A lysine sits near the end of a helix on this target, just before a strand whose exposed face is largely greasy, so a binder landing here has to satisfy a positive charge and a hydrophobic surface side by side. The target is an EthD family reductase from Lachnospiraceae, and the sequence shown may be only one domain of it. The binder is a nanobody. Everything said here about structure and binding comes from computation; none of it has been measured at the bench.

Target sequence: MVKLTVMYPYQEDFTFDFDYYINHHIVIHKADPNVLGIIVEKGCNAFRGGGTPGLVCAAHFFYESIGTLNESRTPEKGARQLADIPNFTNITPIDQISEIEFLNLQET

Starting nanobody sequence: EVQLVESGGGLVQAGESLRLSCAASGSLTGVISMGWYRQPPGKQREGVAAIWNDGDAYYAESVKGRFAISKANAKNTVYLQMNSLRPEDTAVYYCKVFTTRGLYWGQGTQVTVSS

Predicted structure:
């Protein structure tokens, strides 16, 4: 099981429209049967050192494998996602693919 | 300790229908999504249909309008109705459940569609 993380680092004078992000930008991934789960987080504070968070937003997309991720995240879809970024933020995102080594979340 | 068991696979002619069932035999909590995946001969596994915990259902383009996913929460069971079957639908079909504790996988059921 792998996860794609898309991160929006904090910068001064940032803008970020969470309603657009959740309801327009990532909706294509919710509709993708290869996607196992989605987490969108809003940065609140740094835990150590206090003050501003390191990330304004992070989104987590869970996939069975790198193969299913690559089938879903084609270069063409990626280009459309990049072109949409100015519609919700002035932040340049960074991303990472990770293997999931442990998962244990309690349902709320 | 959760076990998923698929049933309803078999051999059918093109244009016919099958209904797959997947039942959980353990305690199933923290469900995020449930789905049906398939592995065609000589290919990797691919998502066919998914249903989120809120009941929203989604499909691969190759099966839209032909397949329907549903769930029975009281029975911890997910279903895949497969209509207008084609030879390219031939695969081992797996049910999957993604939970707050991990991904659970069925043993698979063979679906074979002859022309």
């Amino acid at each position: 099981m792998v996860k794609l993380t898309v991160m929006y680092p904090y910068q001064e004078d940032f803008t970020f429209d969470f309603d657009y992000y959740i309801n327009h930008h990532i909706v294509i991934h919710k509709a993708d049967p290869n996607v196992l789960g989605i987490i969108v987080e809003k940065g609140c504070n740094a835990f150590r050192g206090g003050g501003t968070p390191g990330l304004v937003c992070a989104a987590h997309f869970f996939y069975e494998s790198i193969g299913t991720l690559n089938e879903s995240r084609t270069p063409e879809k990626g280009a459309r996602q990049l072109a949409d970024i100015p519609n919700f933020t002035n932040i340049t995102p960074i991303d990472q693919i990770s293997e999931i080594e442990f998962l244990n979340l309690q349902e709320t | 300790e959760v076990q998923l068991v698929e049933s309803g696979g078999g051999l059918v002619q093109a244009g016919e229908s099958l209904r797959l069932s997947c039942a959980a035999s353990g305690s199933l909590t923290g469900v995020i999504s449930m789905g049906w995946y398939r592995q065609p001969p000589g290919k990797q596994r691919e998502g066919v249909a998914a249903i989120w915990n809120d009941g929203d259902a989604y499909y691969a383009e190759s099966v839209k309008g032909r397949f329907a996913i549903s769930k029975a929460n009281a029975k911890n069971t997910v279903y895949l109705q497969m209509n207008s079957l084609r030879p390219e639908d031939t695969a081992v079909y797996y049910c999957k459940v993604f939970t707050t504790r991990g991904l659970y996988w069925g043993q698979g059921t063979q679906v074979t569609v002859s022309s």

Residues are numbered sequentially along each chain as shown, not by an antibody numbering scheme.

The lysine is the target's K30. In the starting model, the binder's D54 and D56 both form salt bridges with it, while W52 packs over K30 and along the strand from V35 to I38, its side chain also hydrogen-bonding to the backbone of K30. The binder's Y58 lies against K30 and A31, and A50 rests on P33. From the third loop, F98 packs among the target's M1, L36, G37, F62 and L103, and the binder's own L103 packs on L36. S33 hydrogen-bonds through its side chain to the backbone of L36. T100 meets the target's L105 through both backbone and side chain. In the framework, R45 forms a salt bridge with E64, W105 packs on E64, and Q44 hydrogen-bonds to E71. Backbone hydrogen bonds from G30 to E107 and from G47 to N34 complete the main contacts.

The binder is first changed by F98I. What follows for binding is a predicted impairment, and the starting sequence remains the working design. F98 is the third-loop residue that touches M1, L36, G37, F62 and L103 of the target. With isoleucine there, the modelling does not settle on a trustworthy arrangement. Isoleucine is still hydrophobic, so the likely cost is the loss of the aromatic ring.

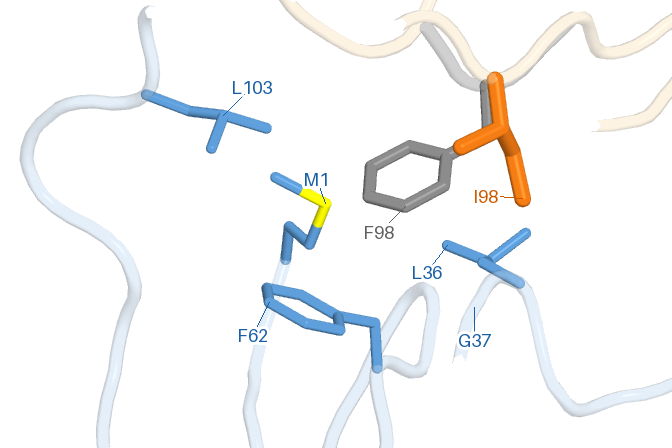
F98I, with the old side chain in gray and the new one in orange, laid onto the earlier design's pose beside the target's M1, L36, G37, F62 and L103 in blue. Each close-up shows one of several predicted models, with close polar atoms joined by dashes; the text goes by what most predictions agree on, which may be fewer bonds.

Affinity of the binder for the target following Y58L, with the working design as reference, is predicted to decrease, so Y58 stays. This second-loop tyrosine packs on the target's K30 and A31. The leucine variant yields no dependable complex from which to read replacement contacts. Leucine removes the ring and its hydroxyl but keeps a sizeable nonpolar side chain, and the contacts alone do not show which of these differences matters.

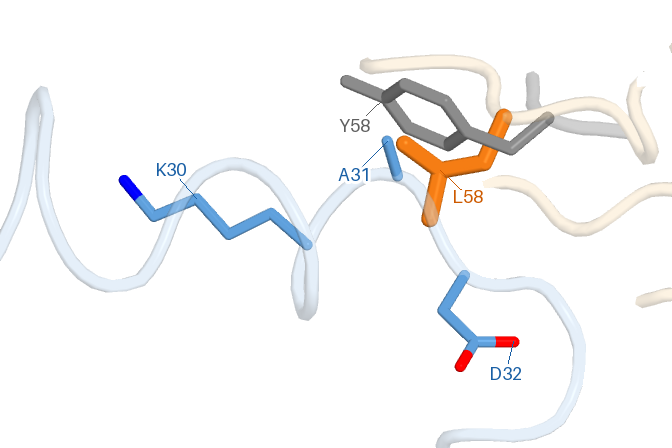
Close-up of Y58L with the target's K30, A31 and D32.

After L103F, the binder is predicted to bind less tightly, and the substitution is not carried forward. The binder's L103 sits near the end of the third loop and packs on the target's L36. Phenylalanine is also nonpolar, so polarity is not the problem; its greater bulk may be hard to fit here. That remains tentative, because the variant's model is too uncertain to show where the ring goes.

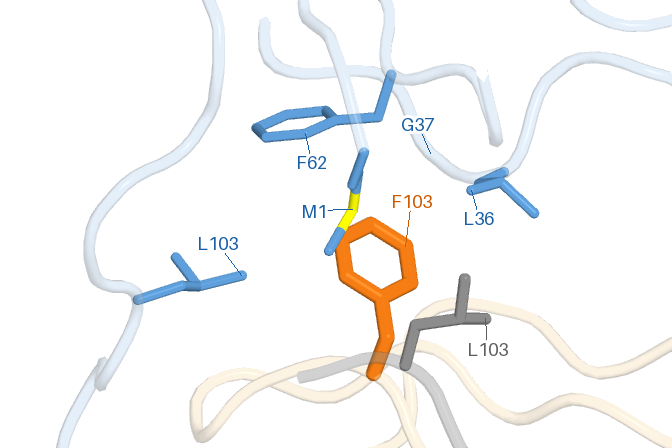
Close-up of L103F with the target's M1, L36, G37, F62 and L103.

I32Q on the binder: predicted binding is down versus the working design, which keeps its isoleucine. I32, in the first loop, makes only light contact with the target's L36 and G37. Glutamine is close to it in size but polar, and a plausible reading is that a polar group is poorly suited to a place beside L36. No reliable pose emerges for the variant, so its new surroundings are unknown.

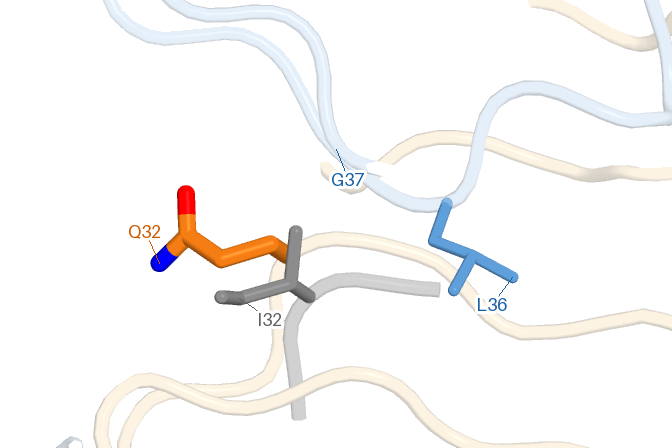
Close-up of I32Q with the target's L36 and G37.

The binder is next changed by L103D. What follows for binding is a predicted impairment, and L103 is retained. The leucine's packing on the target's L36 is a purely nonpolar contact, and aspartate brings a negative charge to it. The likely penalty is placing that charge against a greasy neighbour. The modelled complex is not secure enough to reveal any compensating partner.

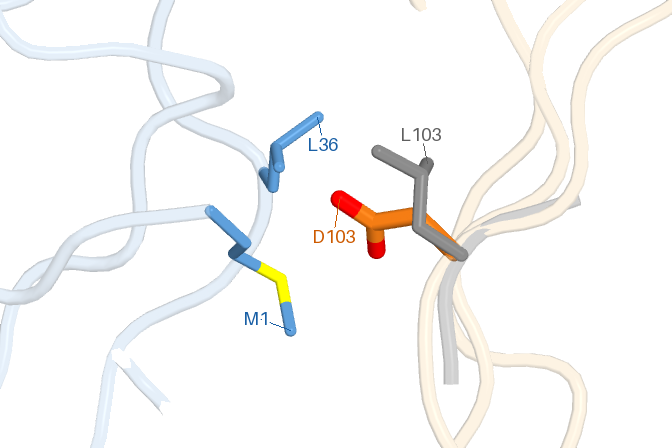
L103D laid onto the earlier design's pose, with the target's M1 and L36.

Affinity of the binder for the target following F98N, with the working design as reference, is predicted to decrease, so the phenylalanine remains. Asparagine is smaller and polar, and it has no ring to offer M1, L36, G37, F62 and L103. Losing both aromaticity and nonpolar surface probably explains the result. As with isoleucine at this position, the prediction gives no interface firm enough to describe.

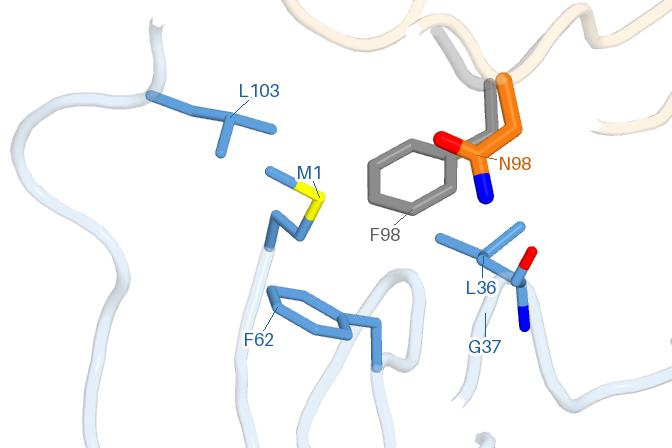
F98N laid onto the earlier design's pose, with the target's M1, L36, G37, F62 and L103.

After Y58V, the binder is predicted to bind more tightly, and V58 is carried forward into the working design. The old tyrosine packs on the target's K30 and A31; the new valine packs on A31 and P33, two nonpolar residues that suit its small nonpolar side chain. The rest of the interface shifts too. Y37 now packs on E64, but W52 loses its packing on K30, and D54 and D56 lose their salt bridges with that lysine. E46 also comes close to E71, a pairing of like charges. On contacts alone this looks like a poor trade, so they do not fully explain the gain, nor why leucine fares differently from valine.

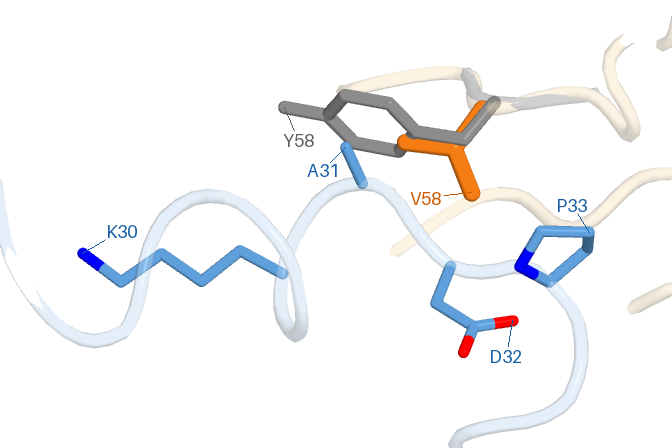
Close-up of Y58V with the target's K30, A31, D32 and P33.

A50I on the binder: predicted binding is far down versus the working design, and A50 is kept. This alanine, at the start of the second loop, packs on the target's P33. Isoleucine would add nonpolar surface, which might seem welcome beside a proline, but it is much larger. Crowding is the likely reason for so large a drop, although the variant gives no settled model in which to see a clash.

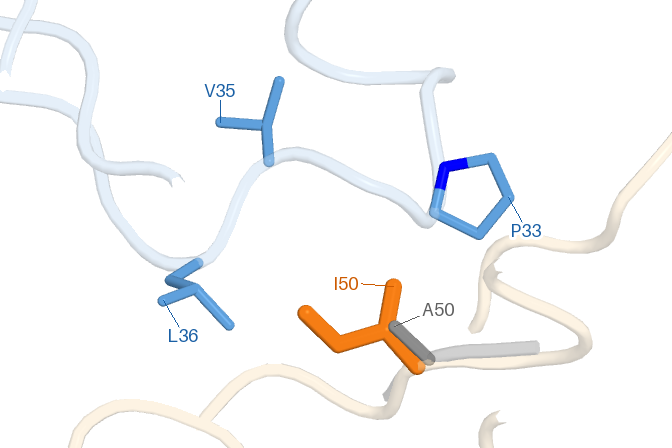
Close-up of A50I with the target's P33, V35 and L36.

The binder is then changed by R101N. What follows for binding is no net predicted effect, and R101 stays in the working design. The arginine, in the third loop, only grazes the target's L103 and N104, and the asparagine does the same. Removing a positive charge and much of the side chain probably costs little because neither residue is much engaged here.

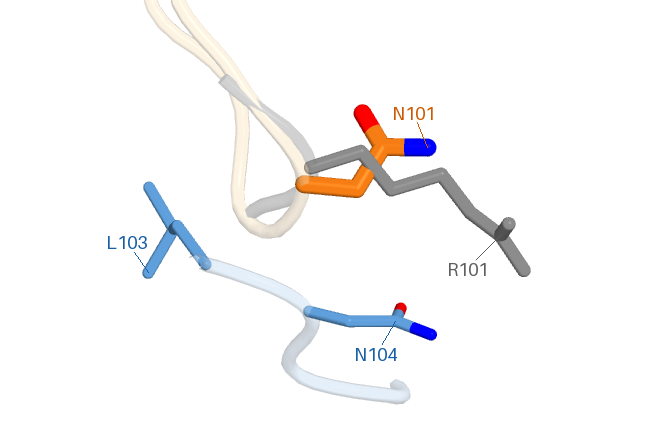
Close-up of R101N with the target's L103 and N104.

Affinity of the binder for the target following Y59W, with the working design as reference, is predicted to be maintained, so the substitution is not adopted. Y59 follows V58 in the sequence but touches the target's A31 and P33 only lightly. Tryptophan has the same light contact with the same two residues. A larger aromatic side chain probably gains nothing at a position that stays at the margin.

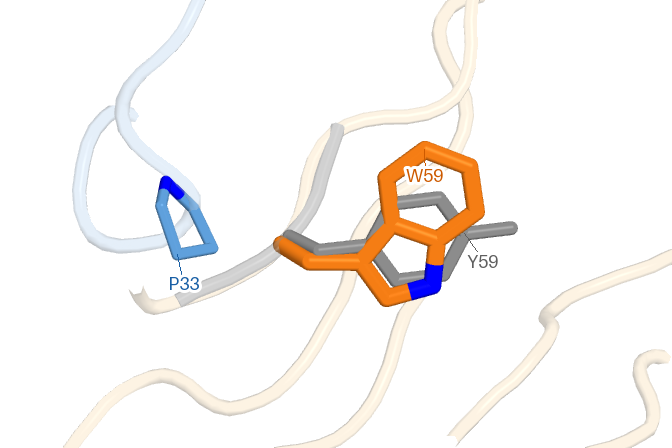
Close-up of Y59W with the target's P33.

After S33Y, the binder is predicted to bind far less tightly, and S33 is retained. The serine, in the first loop, is small, and its side chain hydrogen-bonds to the backbone of the target's L36. Tyrosine also carries a hydroxyl, so the likelier problem is its much greater bulk. The model of the variant is too unsure to show whether any hydrogen bond survives.

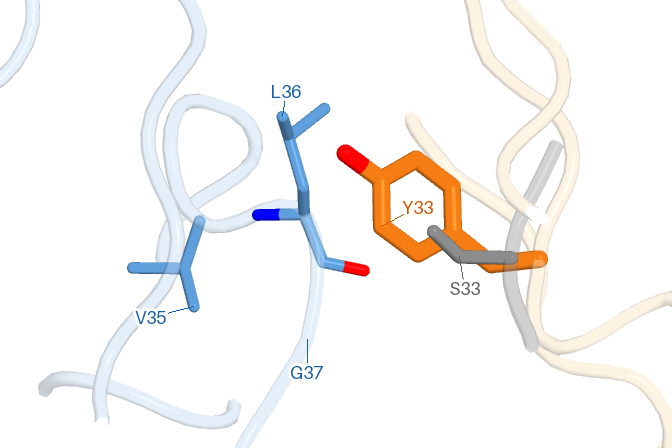
S33Y laid onto the earlier design's pose, with the target's V35, L36 and G37.

F98L on the binder: predicted binding is far down versus the working design, and F98 stays. Leucine is nonpolar yet lacks the aromatic ring that packs among M1, L36, G37, F62 and L103, the feature also missing from the isoleucine and asparagine variants. That shared loss is the simplest reading. The contacts do not explain why leucine falls furthest, and the working design has itself changed since the other two were tried.

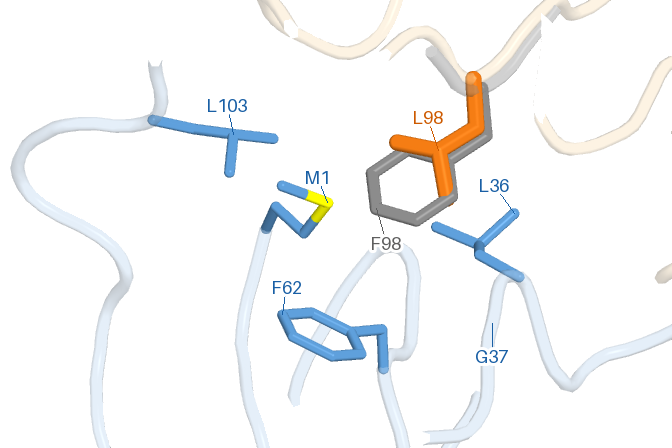
Close-up of F98L with the target's M1, L36, G37, F62 and L103.

The binder is changed by W52Q. What follows for binding is a predicted impairment, and W52 remains. In the current working design, this second-loop tryptophan packs on the target's L36 and G37 and hydrogen-bonds through its side chain to the backbone of K30. Glutamine can still form hydrogen bonds, but it cannot replace the broad aromatic surface, which is probably what is missed. No believable arrangement of the glutamine is available to test that idea.

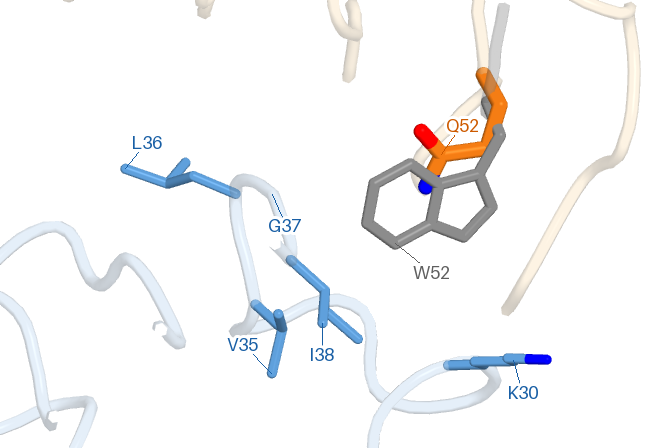
Close-up of W52Q with the target's K30, V35, L36, G37 and I38.

Affinity of the binder for the target following T100G, with the working design as reference, is predicted to increase, and G100 joins V58 in the working design. The threonine, in the third loop, makes three kinds of contact with the target's L105: a hydrogen bond between the two backbones, another from its side chain to the backbone of L105, and packing. Glycine has no side chain, so only the backbone pairing remains. Elsewhere, W52 regains its packing on K30, which may contribute. The local losses would suggest the opposite outcome, so the contacts offer only a partial explanation.

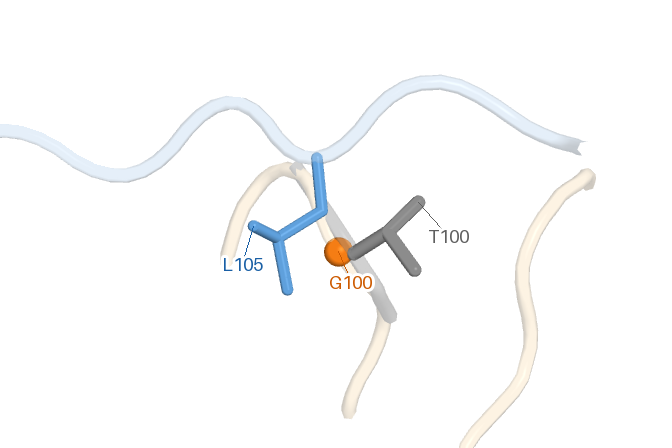
Close-up of T100G with the target's L105.

After K96F, the binder is predicted to bind more tightly, and F96 is carried forward with V58 and G100. The lysine, at the start of the third loop, packs on the target's L36 and hydrogen-bonds through its side chain to the backbone of P33. Phenylalanine gives up that hydrogen bond but keeps the packing on L36, where an uncharged, nonpolar side chain is plausibly the better match. Q44 also gains a side-chain hydrogen bond to the backbone of G67, while A50 loses its packing on P33.

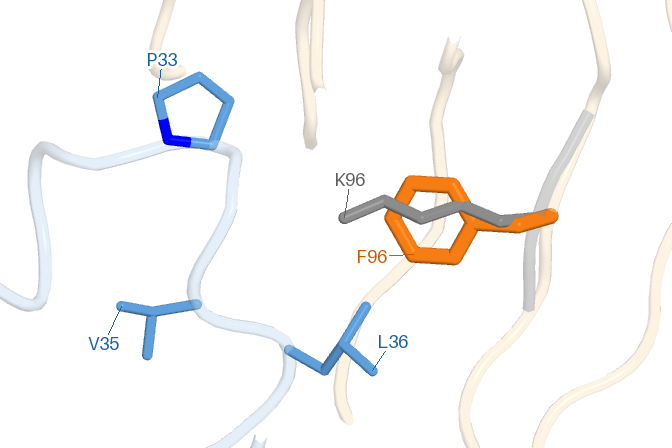
Close-up of K96F with the target's P33, V35 and L36.

Y59V on the binder: predicted binding is flat versus the working design, and Y59 is left in place. Valine is far smaller than tyrosine and has no ring, yet it brushes the target's A31 and P33 just as lightly. Together with the tryptophan variant, this suggests that neither size nor aromaticity counts for much at this marginal position.

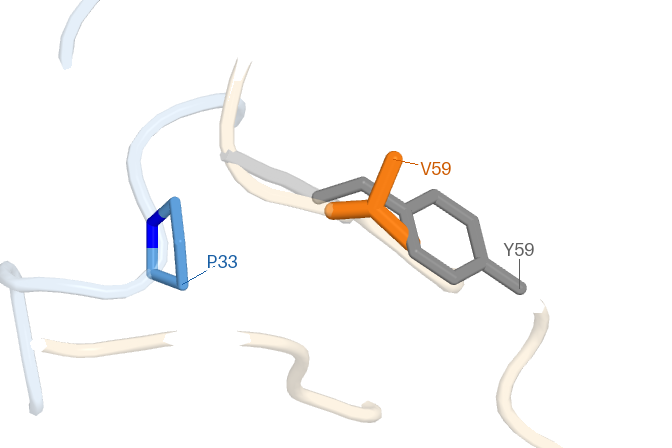
Close-up of Y59V with the target's P33.

The best design overall is therefore the starting nanobody with Y58V, T100G and K96F. It is predicted to bind far better than the start, though confidence in its modelled interface is only moderate. In that model W52 again covers K30 and the strand from V35 to I38, and D54 and D56 again form salt bridges with K30.

Final nanobody sequence: EVQLVESGGGLVQAGESLRLSCAASGSLTGVISMGWYRQPPGKQREGVAAIWNDGDAVYAESVKGRFAISKANAKNTVYLQMNSLRPEDTAVYYCFVFTGRGLYWGQGTQVTVSS

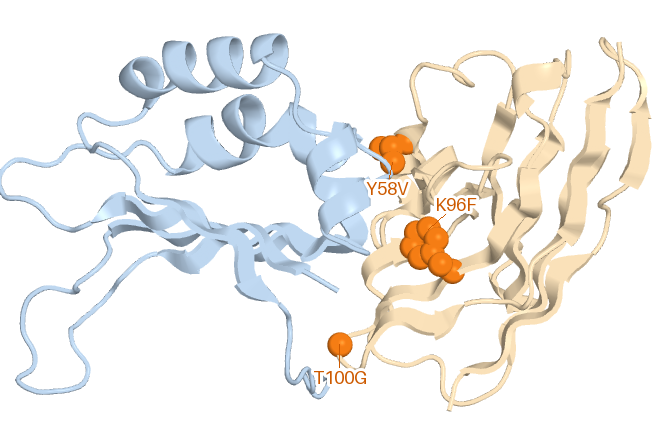
The whole final complex, with the target in pale blue, the binder in pale orange and the side chains that differ from the start as orange spheres.

What this target wants, as far as the predictions go, is an aromatic and nonpolar core around its L36, framed by polar contacts. F98 is the clearest case: beside M1, L36, G37, F62 and L103, the predictions favor phenylalanine over isoleucine, leucine or asparagine. W52 also appears to need its broad aromatic surface, since glutamine is disfavored. At position 96, phenylalanine is preferred to lysine, consistent with a nonpolar side chain against L36. The binder's L103 favors leucine, with both a larger ring and a negative charge predicted to hurt, and I32 favors a nonpolar residue over glutamine.

Small side chains seem to matter at several positions. The predictions favor keeping alanine at 50, near P33, and serine at 33, where it can hydrogen-bond to the backbone of L36; bulky replacements at either are the ones to avoid. Position 58 favors valine, against A31 and P33, over both tyrosine and leucine, so "nonpolar" alone is not a sufficient rule there. Position 100 favors glycine, which keeps the backbone pairing with L105, though the reason for its advantage remains unclear.

The negative charges of D54 and D56 suit the positive K30 and are sensible to keep, but no substitution tests them, and their salt bridges are absent from the model in which V58 first appears. The same caution applies to the backbone contacts of G30 and G47 and to the side-chain hydrogen bond from Q44 to G67. E46 lies near the like-charged E71, an untested liability. Positions 59 and 101 tolerate change without predicted benefit, so effort is better spent on the core.